Engineer: The target is the LexA repressor, which controls the bacterial response to DNA damage. Its site is a patch of strands with a neighboring loop, and the binder is an antibody Fv, numbered sequentially along each chain.

Target sequence: MSDLSTRVRLRREQLGLSQQELARRMGYRSRSSITKLEKGINDLPQSKVEELAQALETTPAALLGLDAPCACPLGFEPLPAMVQVPLIGSIACGTPITAEQNIECYIGVPAAWHADFALTCHGDSMSPTICNGDIVCIRCQPEVEQGEIAAVRVGEEATLKHFHRQGDAVMLLADNAAVCPPMFYAGEQLSELHIEGKAVGLCRGL

Starting Fv: VH: EVQLQQSGAELVRPGALVKLSCKASGFTISKYAIHWVKQRPEQGLELIGWILAGFGITIYDPKFQDKASITADTSSNTAYLQLSSLTSEDTAVYYCARQNNRSLDYWGQGTTLTVSS VL: DIKMTQSPSSMSASLGESVTITCKASRDILKSLSWYQQKPWKSPKTLIYYADKLADGVPSRFSGSGSGQDYSLTISSLESDDTATYYCLQSLENPFTFGSGTKLELK

Computed backbone of the complex, before any changes:
């Protein structure tokens, strides 16, 4: 009994169709052709597989078993679902960070990160957490939680720092704080601070 | 409303140790970097170092690393500069200042230290 | 360490003149430069931050400019109250370093 014949029978039964009703959908006068098909006696040309998929309200791939997920080998996990996000290169002054003129290319990242764009990290201010050359994936959001790594615009600069809200002020702290001084914003200077989003993952080549 | 109130003038002997204070009002001192700046008579400004007490970060200019100790007491909202092994070279006015962005936006009134025998 | 070279060390000028003070950094400081005014017997006062942004309460006759390694402070229409010593400060990297200062006097 072929896998096709089994899938045809199971799908027909799932739809609540008799063999006679499926035969009618196929344009056959009797159920005998369906009976033979479900017993694995007949070979079908490709055009008949397509007609059969239509009659069974499914796809040819489903009937042929070609759409089933691949089983992972022992000791491996399936690849995560992936999405494409824009990698931002140069940021034109006064533009949204994801403006088309700022996009260098698109990269694939895990969908579970919920990233909206990515940046290349330049410099060592966030070392060792984020190193020079790392691709950092950012989720767009207007606020971040205490201590999270935020992508922030201040004046003409965009930077990655730990975000700390401290009463009526904001502090941006580098992981490499012994070399890279903190940034503090209070009063009118707060209005110049723009949170682009939070870092949710990174990609690092070796 | 932001203010930095420094301790009064000090007259001390060579070889002594002194601890200068800088009390903040209008903000929480442990949440900002507090800088200490030295100015000898008729001379320019020199940064000694700074402290970000809430994060346990203290940074010194290498020239002052064996001379100065910067601390803070969060409960009294006060930063301190301790100077050891005093010499005539330490006779100066000492300022504390709060950092905002990458500048020093509020300054204390200064504390005059005179090292004399 | 980032070295700041400030010039001139002193200058004299008349009321109403425009004067310019310069600071050169030993490398690009990404506009992380501030200017301070210190009048005799007083603590310093912030004039300019981020190279060209005027601090609160500072008269508009003060302006800053520059990028990269080269920065300047300009005082247009000099007033008697502007007699002071002026300092630049780089704050890109620790340790923060001041310029040597420029003493401005009226003729």
């Amino acid at each position: 009994m072929s896998d096709l014949s089994t899938r045809v029978r199971l799908r027909r039964e799932q739809l609540g169709l008799s063999q006679q009703e499926l035969a009618r959908r196929m344009g056959y006068r009797s159920r005998s052709s369906i009976t033979k098909l479900e017993k694995g006696i007949n070979d079908l040309p490709q055009s008949k597989v397509e007609e059969l998929a239509q009659a069974l309200e499914t796809t040819p791939a489903a009937l042929l078993g070609l759409d089933a997920p691949c089983a992972c080998p022992l000791g491996f996990e399936p690849l995560p679902a992936m999405v494409q996000v824009p990698l931002i290169g140069s940021i034109a002054c006064g533009t949204p960070i994801t403006a088309e003129q700022n996009i260098e290319c698109y990269i694939g990242v895990p969908a579970a990160w919920h990233a909206d764009f990515a940046l290349t990290c330049h410099g060592d201010s966030m070392s060792p957490t984020i190193c020079n050359g790392d691709i950092v994936c950012i989720r767009c959001q207007p606020e971040v939680e205490q201590g999270e790594i935020a992508a922030v615009r201040v004046g003409e600069e965009a930077t990655l720092k730990h975000f700390h809200r401290q009463g009526d002020a904001v502090m941006l702290l580098a992981d490499n704080a012994a070399v890279c001084p903190p940034m503090f914003y209070a009063g009118e200077q707060l209005s110049e601070l723009h949170i682009e989003g939070k870092a949710v993952g990174l990609c690092r080549g070796l | 409303e932001v203010q930095l109130q420094q301790s009064g003038a000090e007259l001390v002997r060579p070889g002594a140790l002194v601890k200068l204070s800088c009390k903040a009002s209008g903000f929480t001192i442990s949440k900002y970097a507090i800088h200490w700046v030295k100015q000898r008579p008729e001379q320019g400004l020199e940064l000694i170092g700074w402290i970000l007490a809430g994060f346990g970060i203290t940074i010194y200019d290498p020239k002052f690393q064996d001379k100065a100790s910067i601390t803070a007491d969060t409960s009294s909202n006060t930063a301190y500069l301790q100077l050891s092994s005093l010499t005539s070279e330490d006779t100066a006015v000492y300022y504390c200042a709060r950092q905002n962005n990458r500048s020093l936006d509020y300054w204390g009134q200064g504390t005059t230290l005179t090292v004399s025998s | 360490d980032i070295k700041m070279t400030q010039s001139p060390s002193s200058m004299s000028a008349s009321l109403g003149e425009s004067v310019t003070i310069t600071c050169k950094a030993s490398r690009d400081i990404l506009k992380s430069l501030s200017w301070y005014q210190q009048k005799p017997w007083k603590s310093p006062k912030t004039l300019i931050y981020y190279a060209d942004k005027l601090a609160d309460g500072v008269p508009s006759r003060f302006s800053g400019s520059g990028s990269g390694q080269d920065y300047s402070l300009t005082i247009s229409s000099l007033e008697s109250d502007d007699t002071a010593t002026y300092y630049c400060l780089q704050s890109l990297e620790n340790p923060f370093t001041f310029g040597s200062g420029t003493k401005l006097e009226l003729k």

Analyst: All structures and outcomes here are computed rather than measured, with each effect judged by comparing how predicted interfaces score. At the start, heavy-chain residues cover the target's strand residues, including His164, Met171 and Phe184, while light-chain CDR-L3 meets the target loop around Val179 and Pro181.

Engineer: The first round pairs heavy-chain K31F with light-chain N94Y. What happens?

Analyst: The pair is predicted to be helpful, and this design becomes the parent, the best so far and the basis for further mutations. In CDR-H1, Lys31 touches only target Gln166, whereas Phe31 also reaches target His164, Arg165, Ala169, Val170 and Met171. Light-chain Tyr94 keeps the backbone hydrogen bond with target Val179 but loses asparagine's bond to Ala178. A ring spread across the strands plausibly helps, though neither mutation is tested alone.

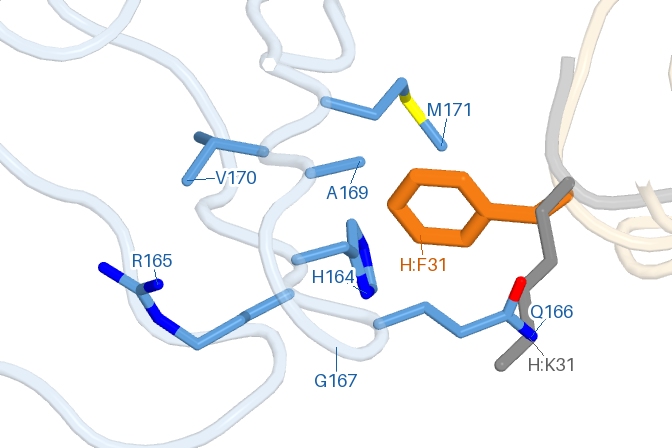
Heavy-chain K31F, with the old side chain gray, the new one orange, and target residues including His164, Gln166 and Met171 blue. Here and below, any dashes link polar atoms that lie close in one sampled model; the description keeps to bonds found in a majority of the models.

Engineer: What about heavy-chain F31M?

Analyst: It is predicted to be very harmful, so Phe31 stays. The complex has no reliable predicted arrangement, leaving no new contacts to read. Methionine is hydrophobic too, which suggests that the surface around target His164 and Gln166 favors a flat ring over a flexible chain.

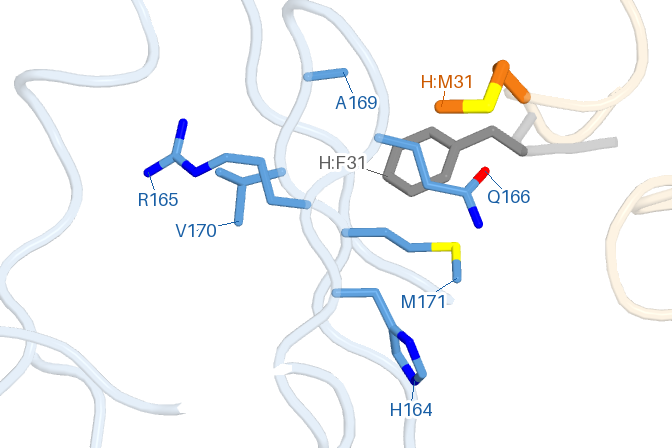
Heavy-chain F31M beside target His164, Arg165, Gln166 and Met171.

Engineer: Next come heavy-chain Y32R, N101S and R102Y together.

Analyst: That design is superior by the score, and all three carry forward. Arg32 lies against target Phe184, as tyrosine did. In CDR-H3, Ser101 preserves a hydrogen bond to that residue's backbone and trades contact with target Gln189 for Met183. Tyr102, like the arginine before it, only grazes the target. Elsewhere, heavy-chain Thr28 gains a hydrogen bond to target Gln166, and light-chain Tyr94 settles against target Ala178 and Cys180. The credit belongs to the set.

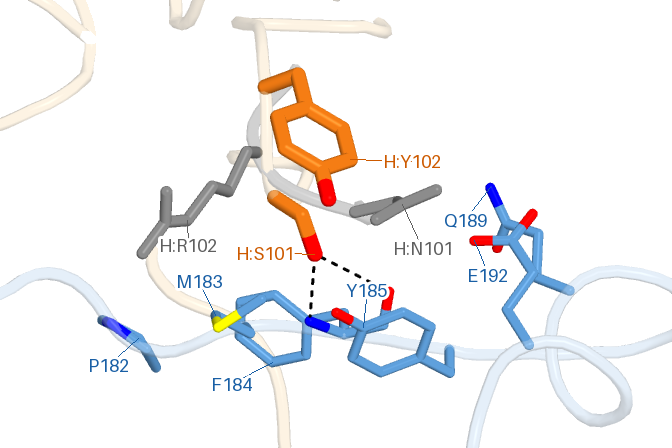
Heavy-chain N101S and R102Y near target Met183, Phe184 and Tyr185.

Engineer: How does heavy-chain F55H fare?

Analyst: It is predicted to be neutral, and the parent keeps Phe55. Either ring at this CDR-H2 position contacts target His164, Met171 and Leu173, so the spot appears to tolerate a more polar ring.

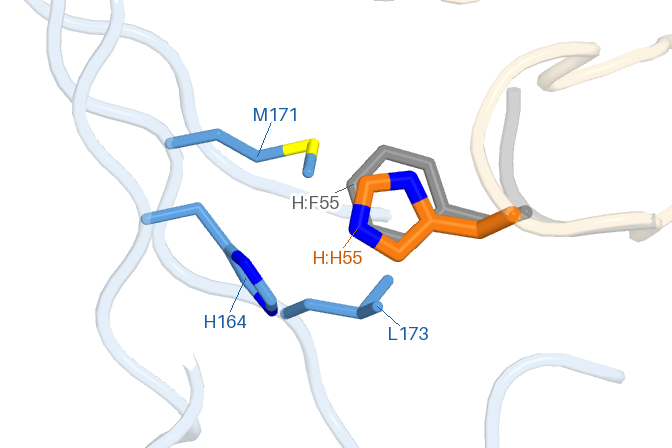
Heavy-chain F55H with target His164, Met171 and Leu173.

Engineer: And heavy-chain A33P?

Analyst: This variant is predicted to bind more tightly and becomes the parent. Ala33 scarcely reaches target Phe184, while proline rests against both Pro182 and Phe184. Its compact nonpolar ring probably fills space that alanine leaves open. The gain comes despite lost hydrogen bonds from heavy-chain Thr28 to target Gln166 and from heavy-chain Gln99 to the target's Pro182 backbone.

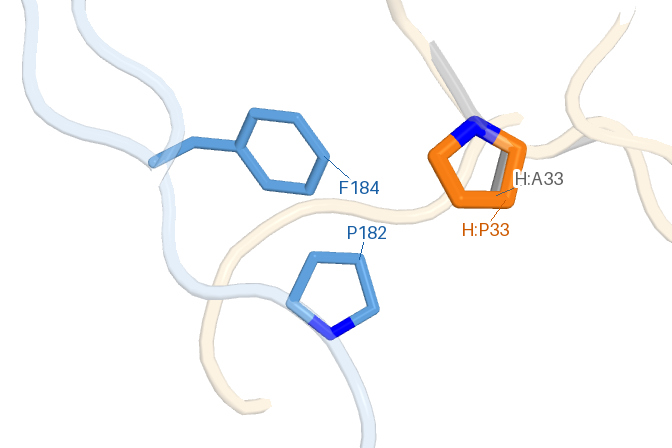
Heavy-chain A33P beside target Pro182 and Phe184.

Engineer: What does heavy-chain S101L do?

Analyst: It is expected to hurt, so serine remains. Leucine touches target Met183 and Tyr185, but the hydrogen bond to the Phe184 backbone disappears. Heavy-chain Pro33 also loses target Phe184, and heavy-chain Tyr102 loses target Met183. The added bulk seems a poor trade for close pairing with the strand.

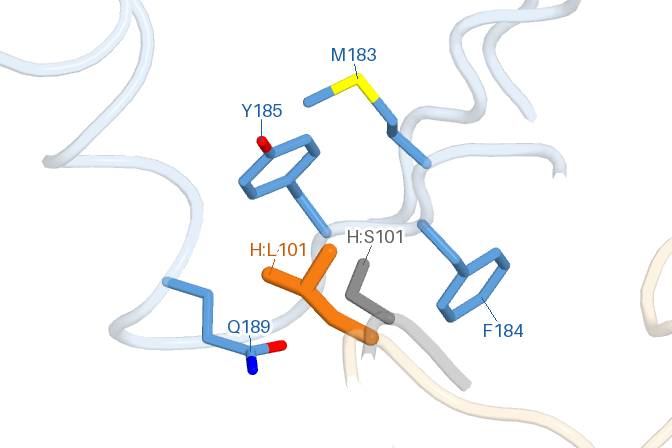
Heavy-chain S101L with target Met183, Phe184 and Tyr185.

Engineer: Now take heavy-chain I57L with light-chain S91G and F96T.

Analyst: The combination is inferior by the score and is dropped. Heavy-chain Leu57 gains contact with target Leu173, and light-chain position 91 stays at the fringe of target Pro181. Light-chain Thr96, however, loses the contact phenylalanine makes with that proline. Aromatic rings sit well against proline, so this loss is a plausible cause, though it is not isolated.

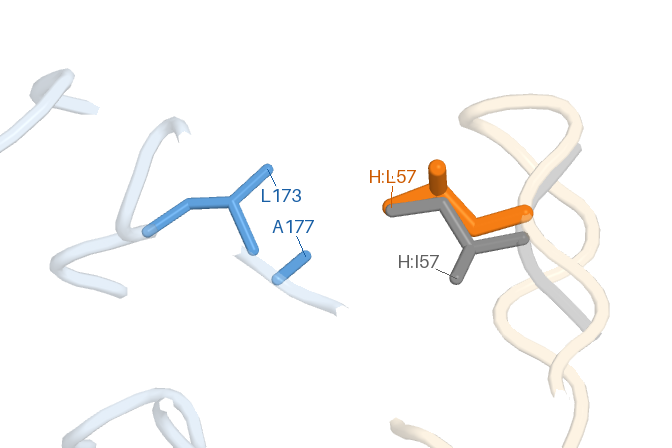
Heavy-chain I57L near target Leu173 and Ala177.

Engineer: What follows from heavy-chain W50L?

Analyst: The design is predicted to bind much more weakly, and Trp50 is retained. Tryptophan leans on target Ala177, whereas leucine meets Pro182 and the binder shifts. Some new contacts form, but heavy-chain Ser101 loses its bond to target Phe184, heavy-chain Ile59 leaves target Ala178, and light-chain Glu93 leaves target Val179. The large ring may set how the whole Fv sits.

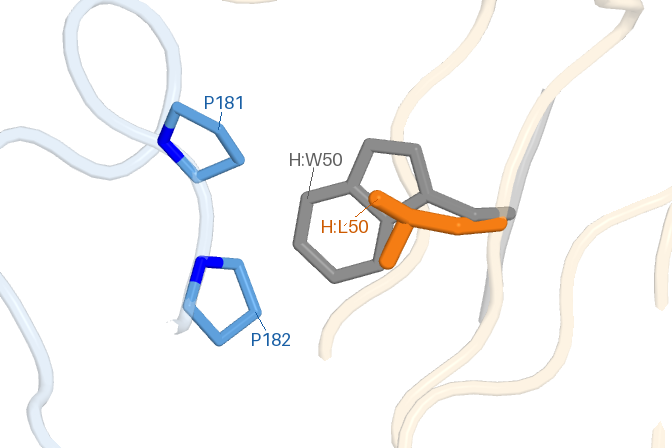
Heavy-chain W50L near target Pro181 and Pro182, with the old binder laid onto the new pose.

Engineer: How about heavy-chain S101R and Y102K with light-chain Y94L?

Analyst: Together they are predicted to be harmless but bring no gain, so the parent stands. Heavy-chain Arg101 bonds backbone to backbone with target Phe184 and forms a salt bridge with Glu192, while heavy-chain Lys102 still touches target Met183. Light-chain Leu94 keeps most of tyrosine's loop contacts, including the backbone bond with target Val179. Preserving those bonds may explain the tolerance, although opposing effects could also cancel.

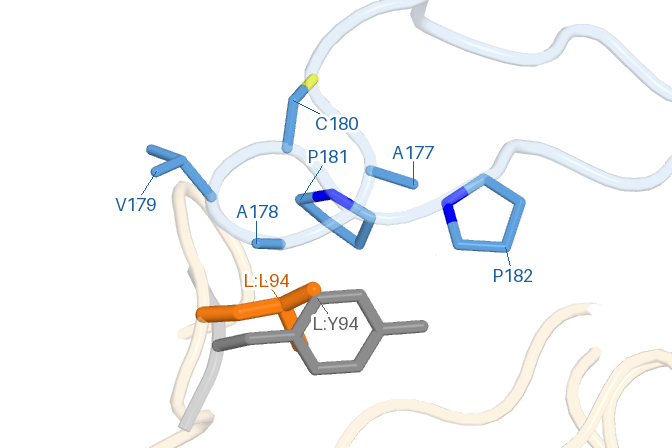
Light-chain Y94L along the target loop from Ala177 to Pro182.

Engineer: This round combines heavy-chain F31D with light-chain S91P and Y94R.

Analyst: It is predicted to be strongly deleterious and is discarded. No trustworthy placement emerges. The parent's rings against the target's His164 to Gln166 stretch and Ala178 to Pro182 loop both give way to charged groups, and proline could distort CDR-L3. Losing heavy-chain Phe31 fits the methionine result, but any of these could contribute.

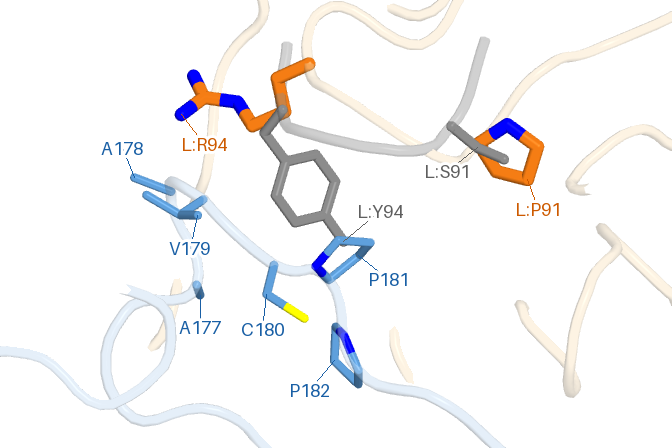
Light-chain Y94R and S91P with target residues Ala177 through Pro182.

Engineer: And heavy-chain R32N with S101R?

Analyst: That pair is expected to hurt and is not kept. Asn32 only brushes target Phe184, where arginine makes fuller contact. Arg101 again forms a salt bridge with target Glu192, but this time lacks the hydrogen bond to Phe184, and heavy-chain Tyr102 loses target Met183. The salt bridge apparently cannot offset those losses.

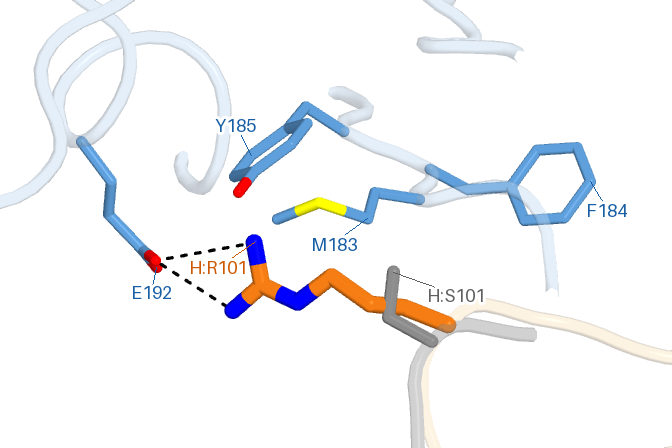
Heavy-chain S101R near target Phe184, Tyr185 and Glu192.

Engineer: What of heavy-chain P33L plus F55T?

Analyst: By the score it is far inferior, leaving the parent unchanged. The binder cannot be placed with confidence, so any explanation is conjecture. Leucine may crowd target Pro182 and Phe184, and threonine may be too small to cover target His164, Met171 and Leu173 as a ring does.

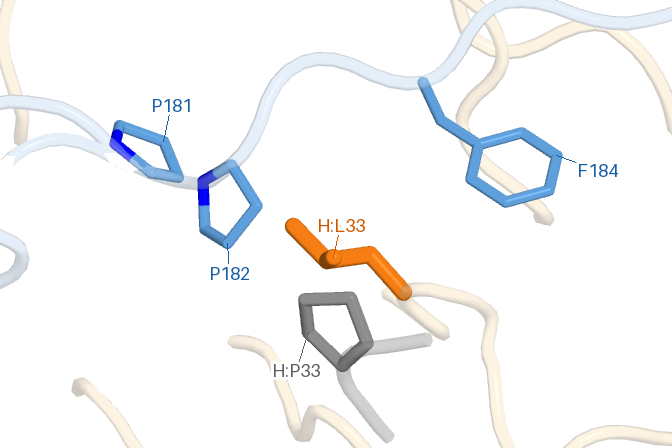
Heavy-chain P33L with target Pro181, Pro182 and Phe184.

Engineer: Suppose the mutations are heavy-chain Q99W and Y102E.

Analyst: They are predicted to be very harmful, and neither carries forward. Trp99 actually engages more than glutamine, touching target Phe184 and bonding to the Pro182 backbone. Glu102 gives up target Met183, and light-chain Tyr94 loses target Pro182. A carboxylate may suit the nonpolar methionine poorly, but the contacts do not readily explain so large a drop.

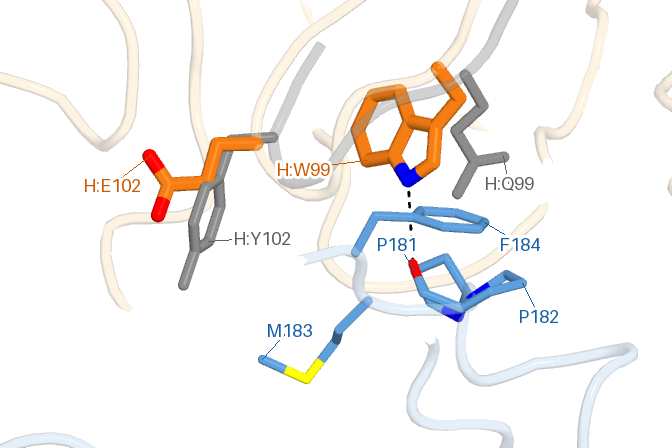
Heavy-chain Q99W and Y102E beside target Pro182, Met183 and Phe184.

Engineer: What about heavy-chain N100R and Y102W with light-chain S91R?

Analyst: These are expected to hurt badly, so the parent stays. The prediction settles on no dependable complex. In the parent, heavy-chain Asn100 skims target Phe184, heavy-chain Tyr102 contacts target Met183, and light-chain Ser91 just reaches target Pro181. Every replacement is larger, so crowding is possible, but no single mutation can be blamed.

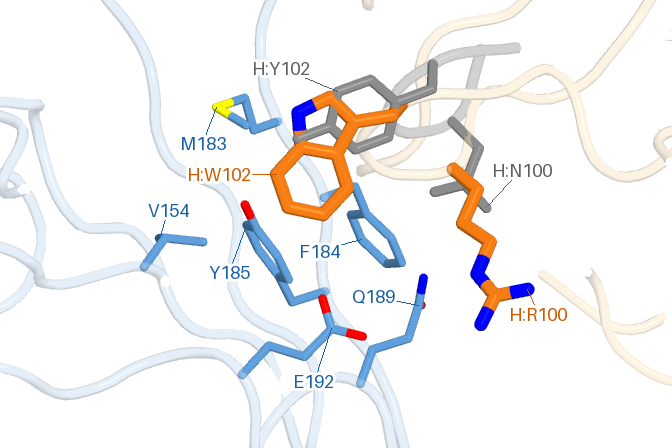
Heavy-chain Y102W and N100R near target Met183, Phe184, Tyr185 and Glu192.

Engineer: Which design is best overall?

Analyst: The one carrying heavy-chain K31F, Y32R, A33P, N101S and R102Y with light-chain N94Y. It is far superior to the start by the score, and its interface is predicted with confidence.

Final Fv: VH: EVQLQQSGAELVRPGALVKLSCKASGFTISFRPIHWVKQRPEQGLELIGWILAGFGITIYDPKFQDKASITADTSSNTAYLQLSSLTSEDTAVYYCARQNSYSLDYWGQGTTLTVSS VL: DIKMTQSPSSMSASLGESVTITCKASRDILKSLSWYQQKPWKSPKTLIYYADKLADGVPSRFSGSGSGQDYSLTISSLESDDTATYYCLQSLEYPFTFGSGTKLELK

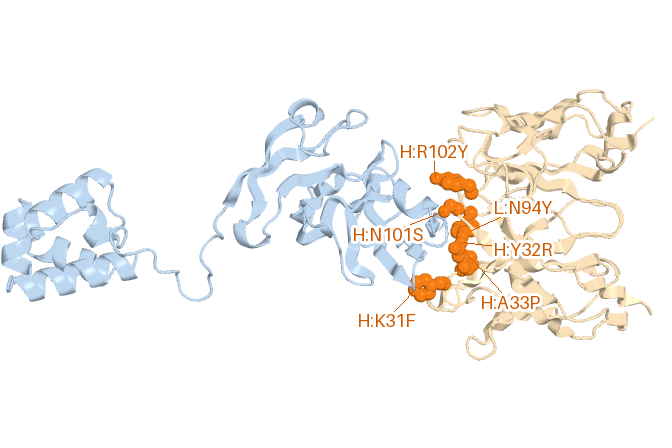
The final complex, with the target pale blue, the binder pale orange, and side chains that differ from the start as orange spheres.

Engineer: So what does this target want from a binder?

Analyst: The predictions favor well-fitted nonpolar contact supported by hydrogen bonds to the target backbone. Over the strands around target His164, they favor heavy-chain Phe31 and a ring at heavy-chain 55, either phenylalanine or histidine. Target Pro182 and Phe184 suit a compact heavy-chain Pro33, and heavy-chain 101 does best when it keeps the bond to the Phe184 backbone, as serine does. Along the target loop, they favor heavy-chain Trp50, probably light-chain Phe96, and tyrosine or perhaps leucine at light-chain 94.

They disfavor swapping heavy-chain Phe31 or Trp50 for nonaromatic side chains, or trading that backbone bond for extra bulk. Less certainly, since these mutations come in groups, they warn against an acid at heavy-chain 102 and large side chains at heavy-chain 99 and 100 or light-chain 91.